Researcher: The target is ribosome maturation factor RimM from a Chloroflexota bacterium.

Target sequence: MAALISIGRILRPHGVRGELVVDAAPGAVDDLAGLDTVYVGEPPAPCALAEVRWHRGRLLMRLVGCDDRDAAEAYRGRLVQIEAPSDAPLPPGVYYQRQILGLTVVTDAGETLGRIAAILETGANDVYVVQGEGGEVLIPAAPGVVQAVDLESGRMWVHLLEGLR

Starting minibinder: QELSVEEKYEEVEKQIKTYYEILKKKMNKEILEIIIEIIEKKLKKAKKEGDLKKMREIFNEAVFLFFKLQRPVR

Predicted structure:
Amino acid sequence: MAALISIGRILRPHGVRGELVVDAAPGAVDDLAGLDTVYVGEPPAPCALAEVRWHRGRLLMRLVGCDDRDAAEAYRGRLVQIEAPSDAPLPPGVYYQRQILGLTVVTDAGETLGRIAAILETGANDVYVVQGEGGEVLIPAAPGVVQAVDLESGRMWVHLLEGLR
Amino acid sequence: QELSVEEKYEEVEKQIKTYYEILKKKMNKEILEIIIEIIEKKLKKAKKEGDLKKMREIFNEAVFLFFKLQRPVR
């Protein structure tokens, strides 16, 4: 059986068309987008996913066959799960965040700065938070800065720009 | 309809275990264990305080974090 991961619990019906409000983390709509099936209840039962949308800070979900408020009421309190995502090969130079965390950062001069402890998402380049014995260094994930990533050795090579620290 | 503190604790623990099993072969194990330890420490404190709302927040934060780990980055 594929591993199931939780999205959140159904709080209540929404409207009269069978939509369900789900108590889910922000961005969960993206994790559900394109799926045919969700698993609802304990024990989990497969349900065909008809629609999912984000509305005013809430995840709204409609299941095939759940077409009115009375049907939706039966779902109150139930857990929604999905199959764990499968990894697909990524383009060169693209990595999952989990692969970046923990890499040892080394400068082109051979200095070890520390290990990547966090990734700060920005609207532009992400920022790697590197924790070392000398403290914290913030490294922008920009083309001129990140020189190479070697997952086998667990290293990221960076060009440390003057004034970066 | 609403879970008890004990039932919510078990739900969050089950999800944490699931995330560990999925991720332990896919990322740096030391980092994964630190993340799990932080979540479990928060959860135990919330359980001791009987703070069901905080336990729900911890559940959602854990879900968010595990999906974030699955995001590609350049």
């Amino acid at each position: 059986m594929a591993a199931l991961i939780s999205i959140g619990r159904i709080l209540r019906p929404h409207g009269v068309r069978g939509e369900l409000v789900v108590d889910a983390a922000p961005g969960a709509v993206d994790d559900l987008a394109g799926l045919d099936t969700v698993y609802v209840g304990e024990p989990p039962a497969p349900c065909a996913l008809a629609e999912v949308r984000w509305h005013r800070g809430r995840l709204l979900m409609r299941l095939v066959g759940c077409d009115d408020r009375d049907a939706a009421e039966a779902y109150r309190g139930r857990l929604v799960q999905i199959e764990a995502p499968s990894d697909a090969p990524l383009p060169p130079g693209v990595y999952y965040q989990r692969q970046i965390l923990g890499l040892t950062v080394v400068t082109d001069a051979g200095e070890t700065l520390g290990r990547i402890a966090a990734i700060l998402e920005t609207g532009a380049n992400d920022v790697y938070v590197v924790q070392g014995e000398g403290g914290e260094v913030l490294i922008p994930a920009a083309p001129g800065v990140v020189q190479a990533v070697d997952l086998e050795s667990g290293r990221m090579w960076v060009h440390l720009l003057e004034g970066l620290r | 309809q609403e879970l008890s503190v004990e039932e919510k604790y078990e739900e969050v623990e089950k999800q944490i275990k699931t995330y560990y099993e999925i991720l332990k072969k896919k990322m740096n194990k030391e980092i994964l264990e630190i993340i799990i330890e932080i979540i479990e420490k928060k959860l135990k404190k919330a359980k001791k305080e009987g703070d069901l709302k905080k336990m729900r927040e911890i559940f959602n934060e854990a879900v968010f974090l595990f999906f974030k780990l699955q995001r590609p980055v350049r």

Modeller: Every structure and outcome here comes from a structure prediction model, with no binding measured.

Researcher: The first round is F67->D. The binder's F67, on helix 3, packs against target I5, I7, D31, I82 and P85.

Modeller: Predicted affinity decreases sharply, and the model cannot place the binder reliably. Aspartate probably leaves a largely hydrophobic pocket unfilled while bringing negative charge near target D31. The starting design remains our reference.

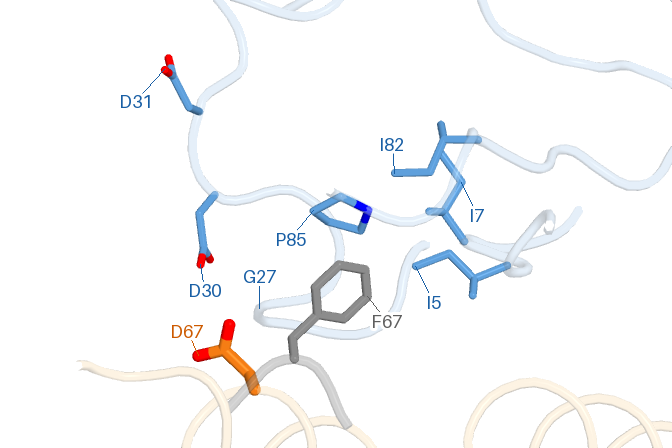
F67->D near target I5, I7, D31, I82 and P85, with the old side chain gray, the new one orange and target residues blue. Here and below, any dashes link polar atoms that lie close in one sampled model; the text counts only contacts that most of the models share.

Researcher: What about K68->E? That lysine lies against target Q97 and E121 and hydrogen-bonds to the I119 backbone.

Modeller: Predicted affinity is essentially unchanged, so the reference stands. The glutamate hydrogen-bonds to target Q97 but sits near the like-charged E121, and binder P72 picks up target Y96. Gains and losses may cancel.

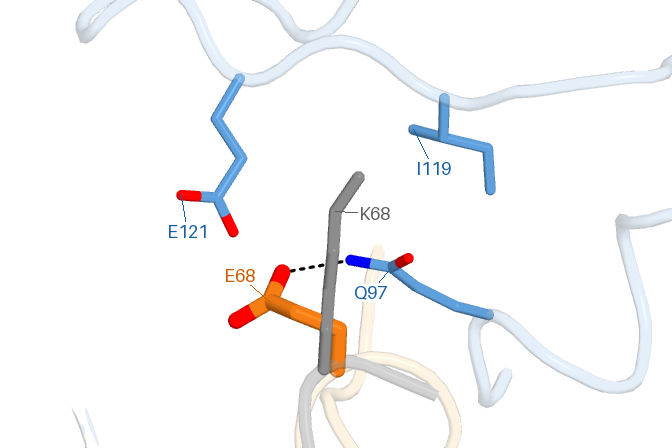
K68->E with target Q97, I119 and E121.

Researcher: Next is Y19->R + E30->S + V73->H. Binder Y19 rests on target I5, and E30 grazes target R115. V73, in the binder's tail, pairs backbones with target Y95 and packs against Q97 and D126.

Modeller: There is a large decrease in predicted affinity, with no dependable pose, so none is kept. Histidine may fit poorly in the valine's space, but the three effects cannot be separated.

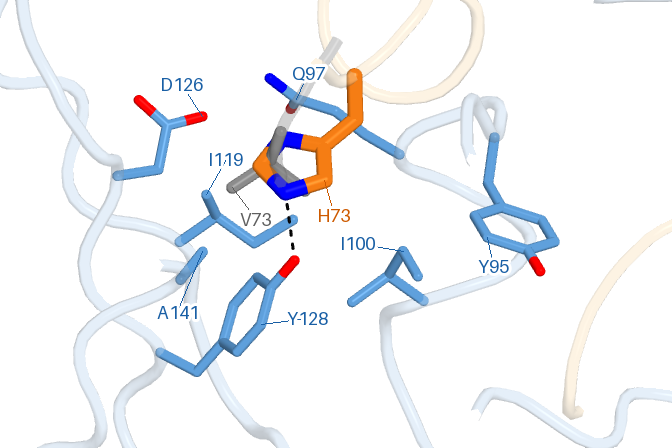
V73->H with target Y95, Q97, D126 and Y128.

Researcher: And Q70->M? This helix 3 glutamine hydrogen-bonds to target R98.

Modeller: Predicted affinity increases, making this the reference. Methionine packs against target P85 and R98, and binder V73 gains contact with target I100 and Y128. A flexible nonpolar chain seems to suit the proline ring and the arginine's hydrocarbon stem.

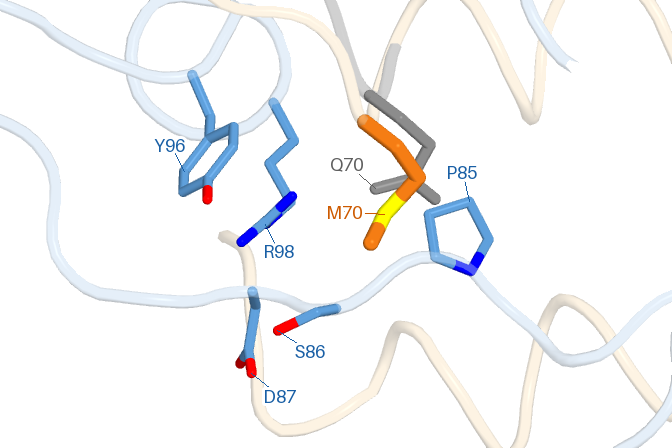
Q70->M with target P85 and R98.

Researcher: Then L23->T + R71->K + R74->V. Binder L23 only brushes target R98. R71 forms salt bridges with target D31 and E121 and a backbone bond with Q97, while R74 bonds through its backbone to target D126.

Modeller: The model finds no convincing complex, and predicted affinity decreases steeply. Lysine keeps the charge but may not span both acids as arginine does, though either other substitution could be responsible. All are dropped.

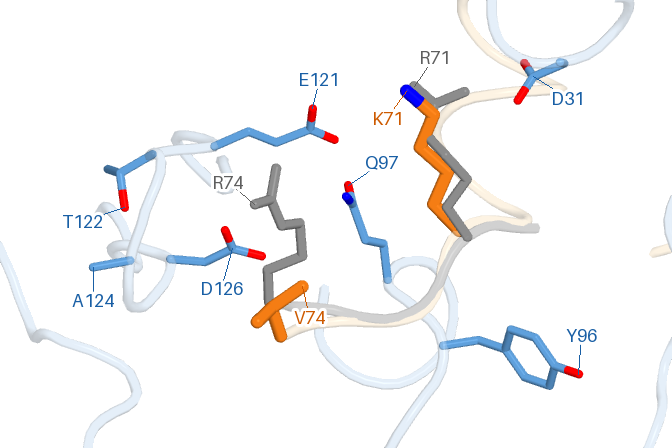
R71->K + R74->V with target D31, Q97, E121 and D126.

Researcher: How does E11->P + F66->L + L69->R fare? Binder E11 makes a salt bridge with target R9, and F66 contacts target I5 and P85. L69 packs on target R98 and L101 and bonds to the R98 backbone.

Modeller: Predicted affinity decreases greatly, with no trustworthy pose, and the reference holds. Proline could disrupt helix 1, leucine offers less packing surface, and arginine puts positive charge beside target R98. Any of these might contribute.

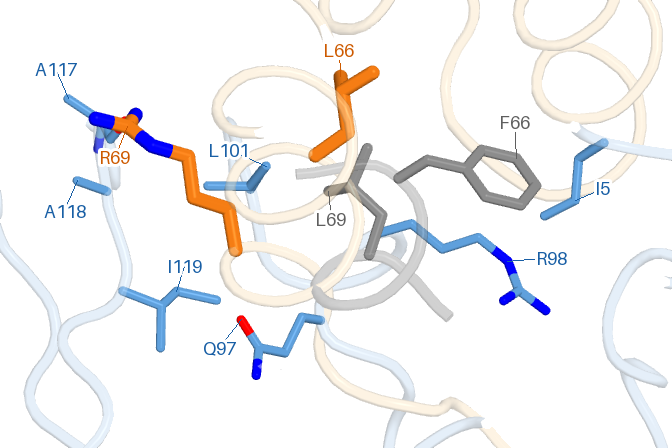
L69->R + F66->L laid onto the reference's pose, with target I5, R98 and L101.

Researcher: Now M70->E, replacing the methionine that lies against target P85 and R98.

Modeller: Predicted affinity decreases, so methionine stays. Glutamate keeps both contacts and adds a salt bridge to target R98, but the bridge from binder K26 to target D87 disappears. The new ion pair probably fails to repay the cost of stripping water from a carboxylate.

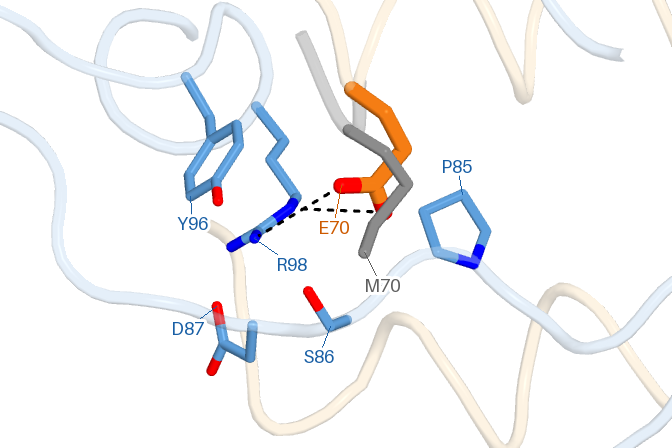
M70->E with target P85, D87 and R98.

Researcher: What of Q15->E + E40->R + F64->N? Binder Q15 touches target I5 and S6, hydrogen-bonding to the serine's side chain and backbone. E40 has no stable target contact, and F64 sits against target G27.

Modeller: The combination increases predicted affinity and becomes the reference. E15 retains both bonds to target S6, N64 contacts target A25, and R40 stays off the interface. Glutamate may be the better hydrogen-bond acceptor here, but no substitution can be credited individually.

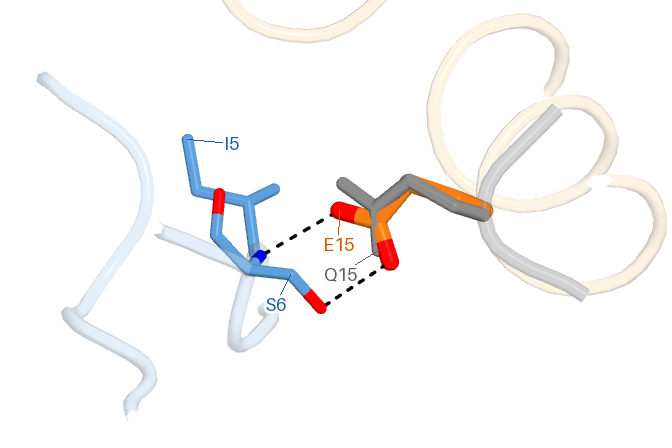
Q15->E with target I5 and S6.

Researcher: Next comes E15->W + Y19->D + L23->E, all on helix 1. E15 bonds to target S6, while Y19 and L23 lightly touch target I5 and R98, respectively.

Modeller: A severe decrease in predicted affinity leaves the binder without a reliable position, and the set is discarded. Tryptophan cannot accept hydrogen bonds as glutamate does, and the new acids may disturb nonpolar packing. Their separate shares are unknown.

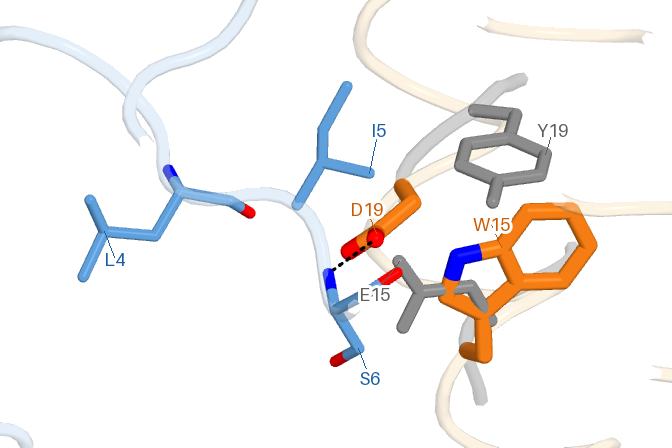
E15->W + Y19->D with target L4, I5 and S6.

Researcher: And Y19->R alone, where the tyrosine skims target I5?

Modeller: Predicted affinity decreases, and tyrosine is retained. Arginine packs on target I5 and bonds to the S6 backbone, yet binder E11 and F59 lose packing against target R9 and S6, respectively. The aromatic ring may help seat the helices better than a charged side chain does.

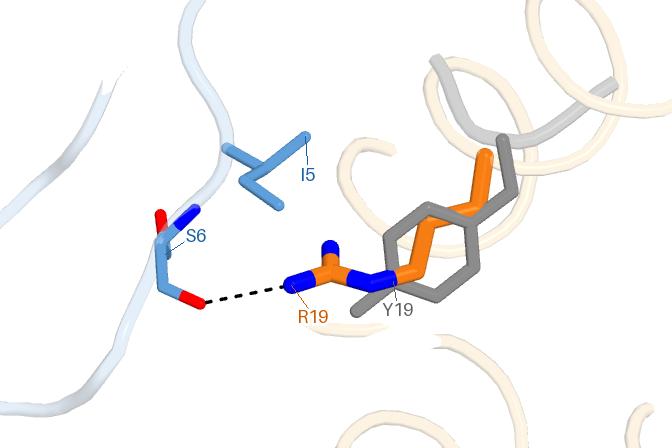
Y19->R with target I5 and S6.

Researcher: What happens with L23->F? The leucine hardly reaches target R98.

Modeller: It decreases predicted affinity and is set aside. Phenylalanine does pack against target R98, but binder F66 loses target I5 and binder L69 loses target L101. The larger ring may nudge helix 3 away from its contacts.

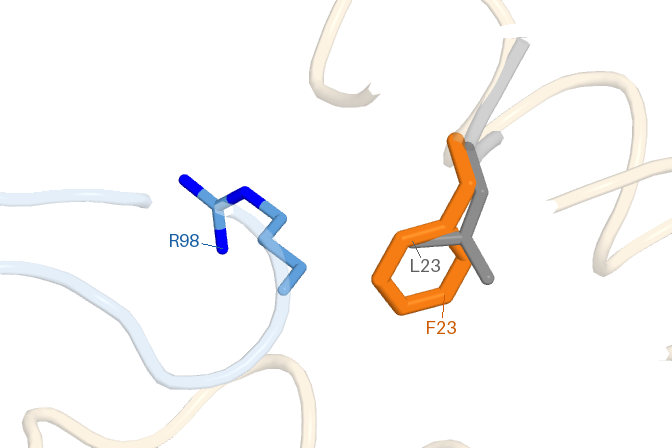
L23->F with target R98.

Researcher: Consider Q1->L + R71->H. Binder Q1 touches target R76, and R71 bridges target D31 and E121 while pairing backbones with Q97.

Modeller: Together they decrease predicted affinity, so neither is adopted. L1 contacts target G77. H71 keeps the backbone bond and hydrogen-bonds to target D31, but both salt bridges vanish. A shorter, mostly neutral side chain is a plausible cause, although Q1->L may contribute.

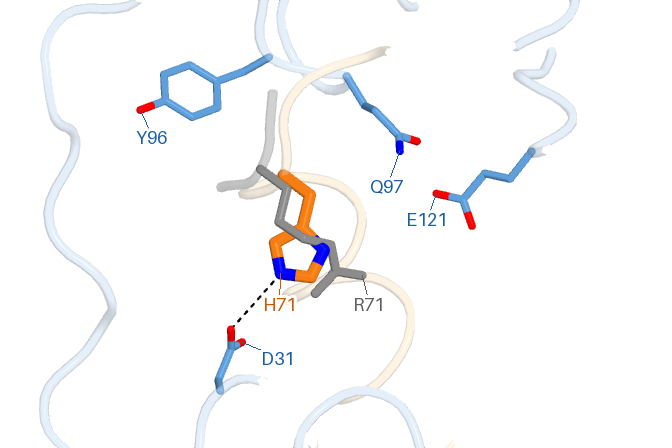
R71->H with target D31, Q97 and E121.

Researcher: How about E11->Q? The glutamate packs against target R9 and forms a salt bridge with it.

Modeller: Predicted affinity decreases, so E11 stays. Glutamine scarcely touches target R9, and binder L3 loses that residue too. Since the two side chains are similar in size, the negative charge is probably what holds this end in place.

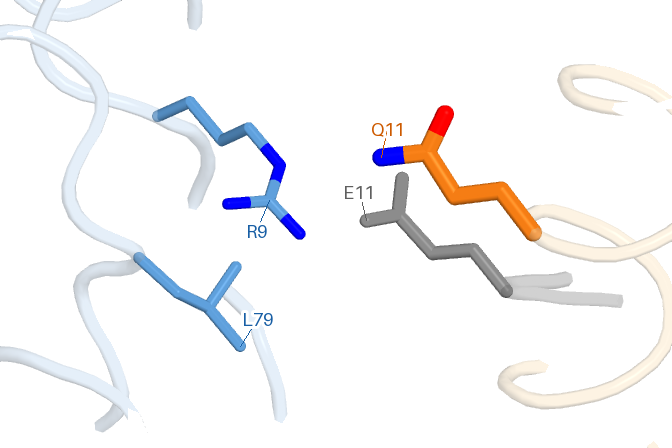
E11->Q with target R9 and L79.

Researcher: Then L3->Q + I31->Y. Binder L3 lies along target R9, and I31, on helix 2, meets target G102.

Modeller: The reference holds, because predicted affinity decreases. Y31 still contacts target G102, but Q3 makes only faint contact with target R9, and binder L69 loses target L101. Either weaker packing at position 3 or extra bulk at 31 could explain it.

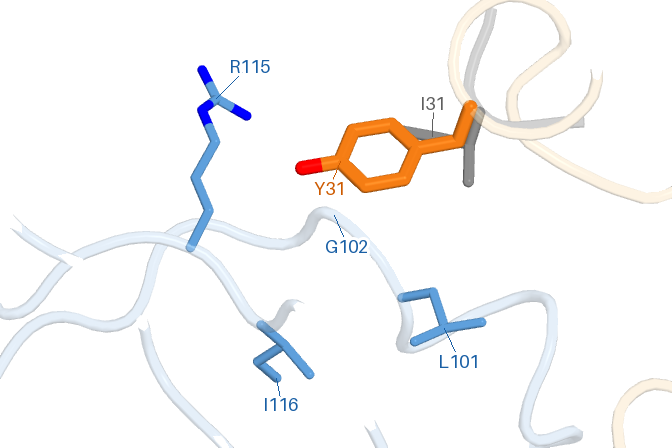
I31->Y with target L101 and G102.

Researcher: What about E11->Q + L69->W? E11 pairs with target R9, while L69 fits against target R98 and L101, its backbone bonded to R98.

Modeller: Predicted affinity decreases drastically, no credible pose emerges, and the pair is rejected. E11->Q alone costs less on this same reference, which implicates tryptophan in the additional loss. It is probably too bulky for the leucine's site.

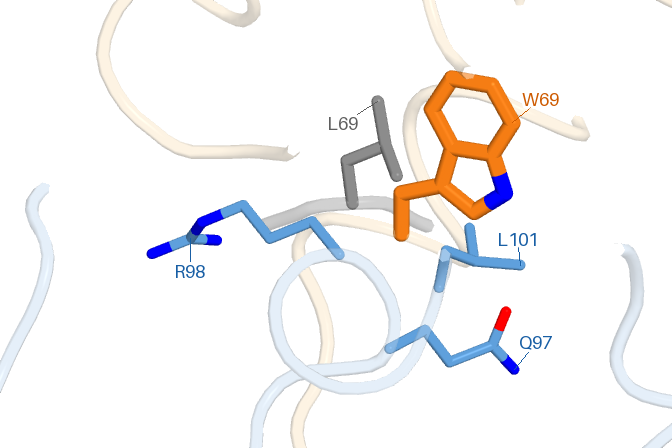
L69->W with target Q97, R98 and L101.

Researcher: And E13->Q + I34->E? These sit on binder helices 1 and 2, and neither has a lasting contact with the target.

Modeller: Predicted affinity increases, and this becomes the reference. Neither new residue engages the target steadily, and binder Q1 loses target R76, so the contacts do not explain the gain. An effect on the binder's own fold or surface charge is possible.

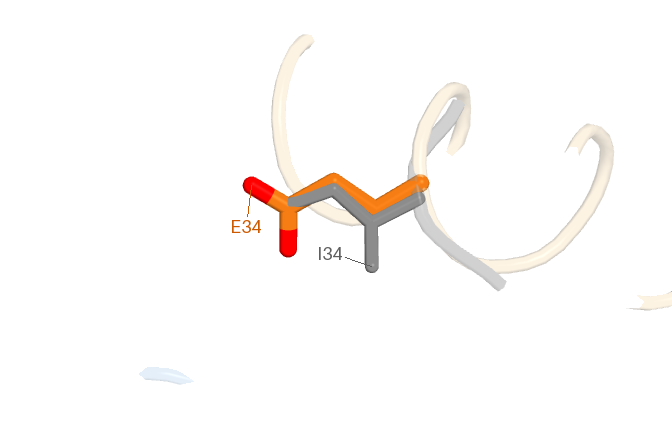
I34->E, with no target residue close enough to be drawn.

Researcher: Which design comes out best overall?

Modeller: That last one, carrying E13->Q + Q15->E + I34->E + E40->R + F64->N + Q70->M. Its modelled interface is confident, and its predicted affinity is far above that of the start.

Final sequence: QELSVEEKYEEVQKEIKTYYEILKKKMNKEILEEIIEIIRKKLKKAKKEGDLKKMREIFNEAVNLFFKLMRPVR

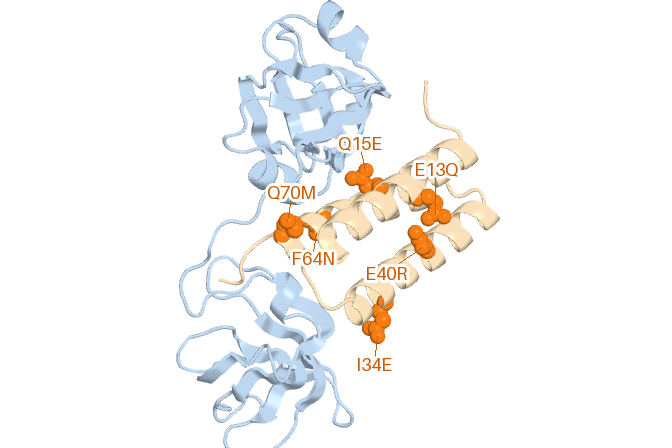
The final complex, with the target pale blue, the binder pale orange and side chains that differ from the start as orange spheres.

Researcher: So what does this target want from a binder?

Modeller: The predictions favor nonpolar packing from helix 3: phenylalanine at 67 among target I5, I7, I82 and P85, leucine at 69 against target R98 and L101, and methionine at 70 on target P85. The binder's tail follows the target through backbone bonds to Y95, Q97 and D126, with V73 tucked against target I100 and Y128.

Polar contacts flank this packing. The predictions favor glutamate at 11 for target R9, a hydrogen-bond acceptor at 15 for target S6, and arginine at 71 for target D31 and E121, although the evidence for 15 and 71 comes from combined substitutions. Position 68 tolerates either lysine or glutamate.

They disfavor acids at 67 and 70, arginine at 19, large rings at 23 and 69, and neutralizing position 11. A new salt bridge or contact can accompany lower predicted affinity, so each needs weighing against what the rest of the interface gives up.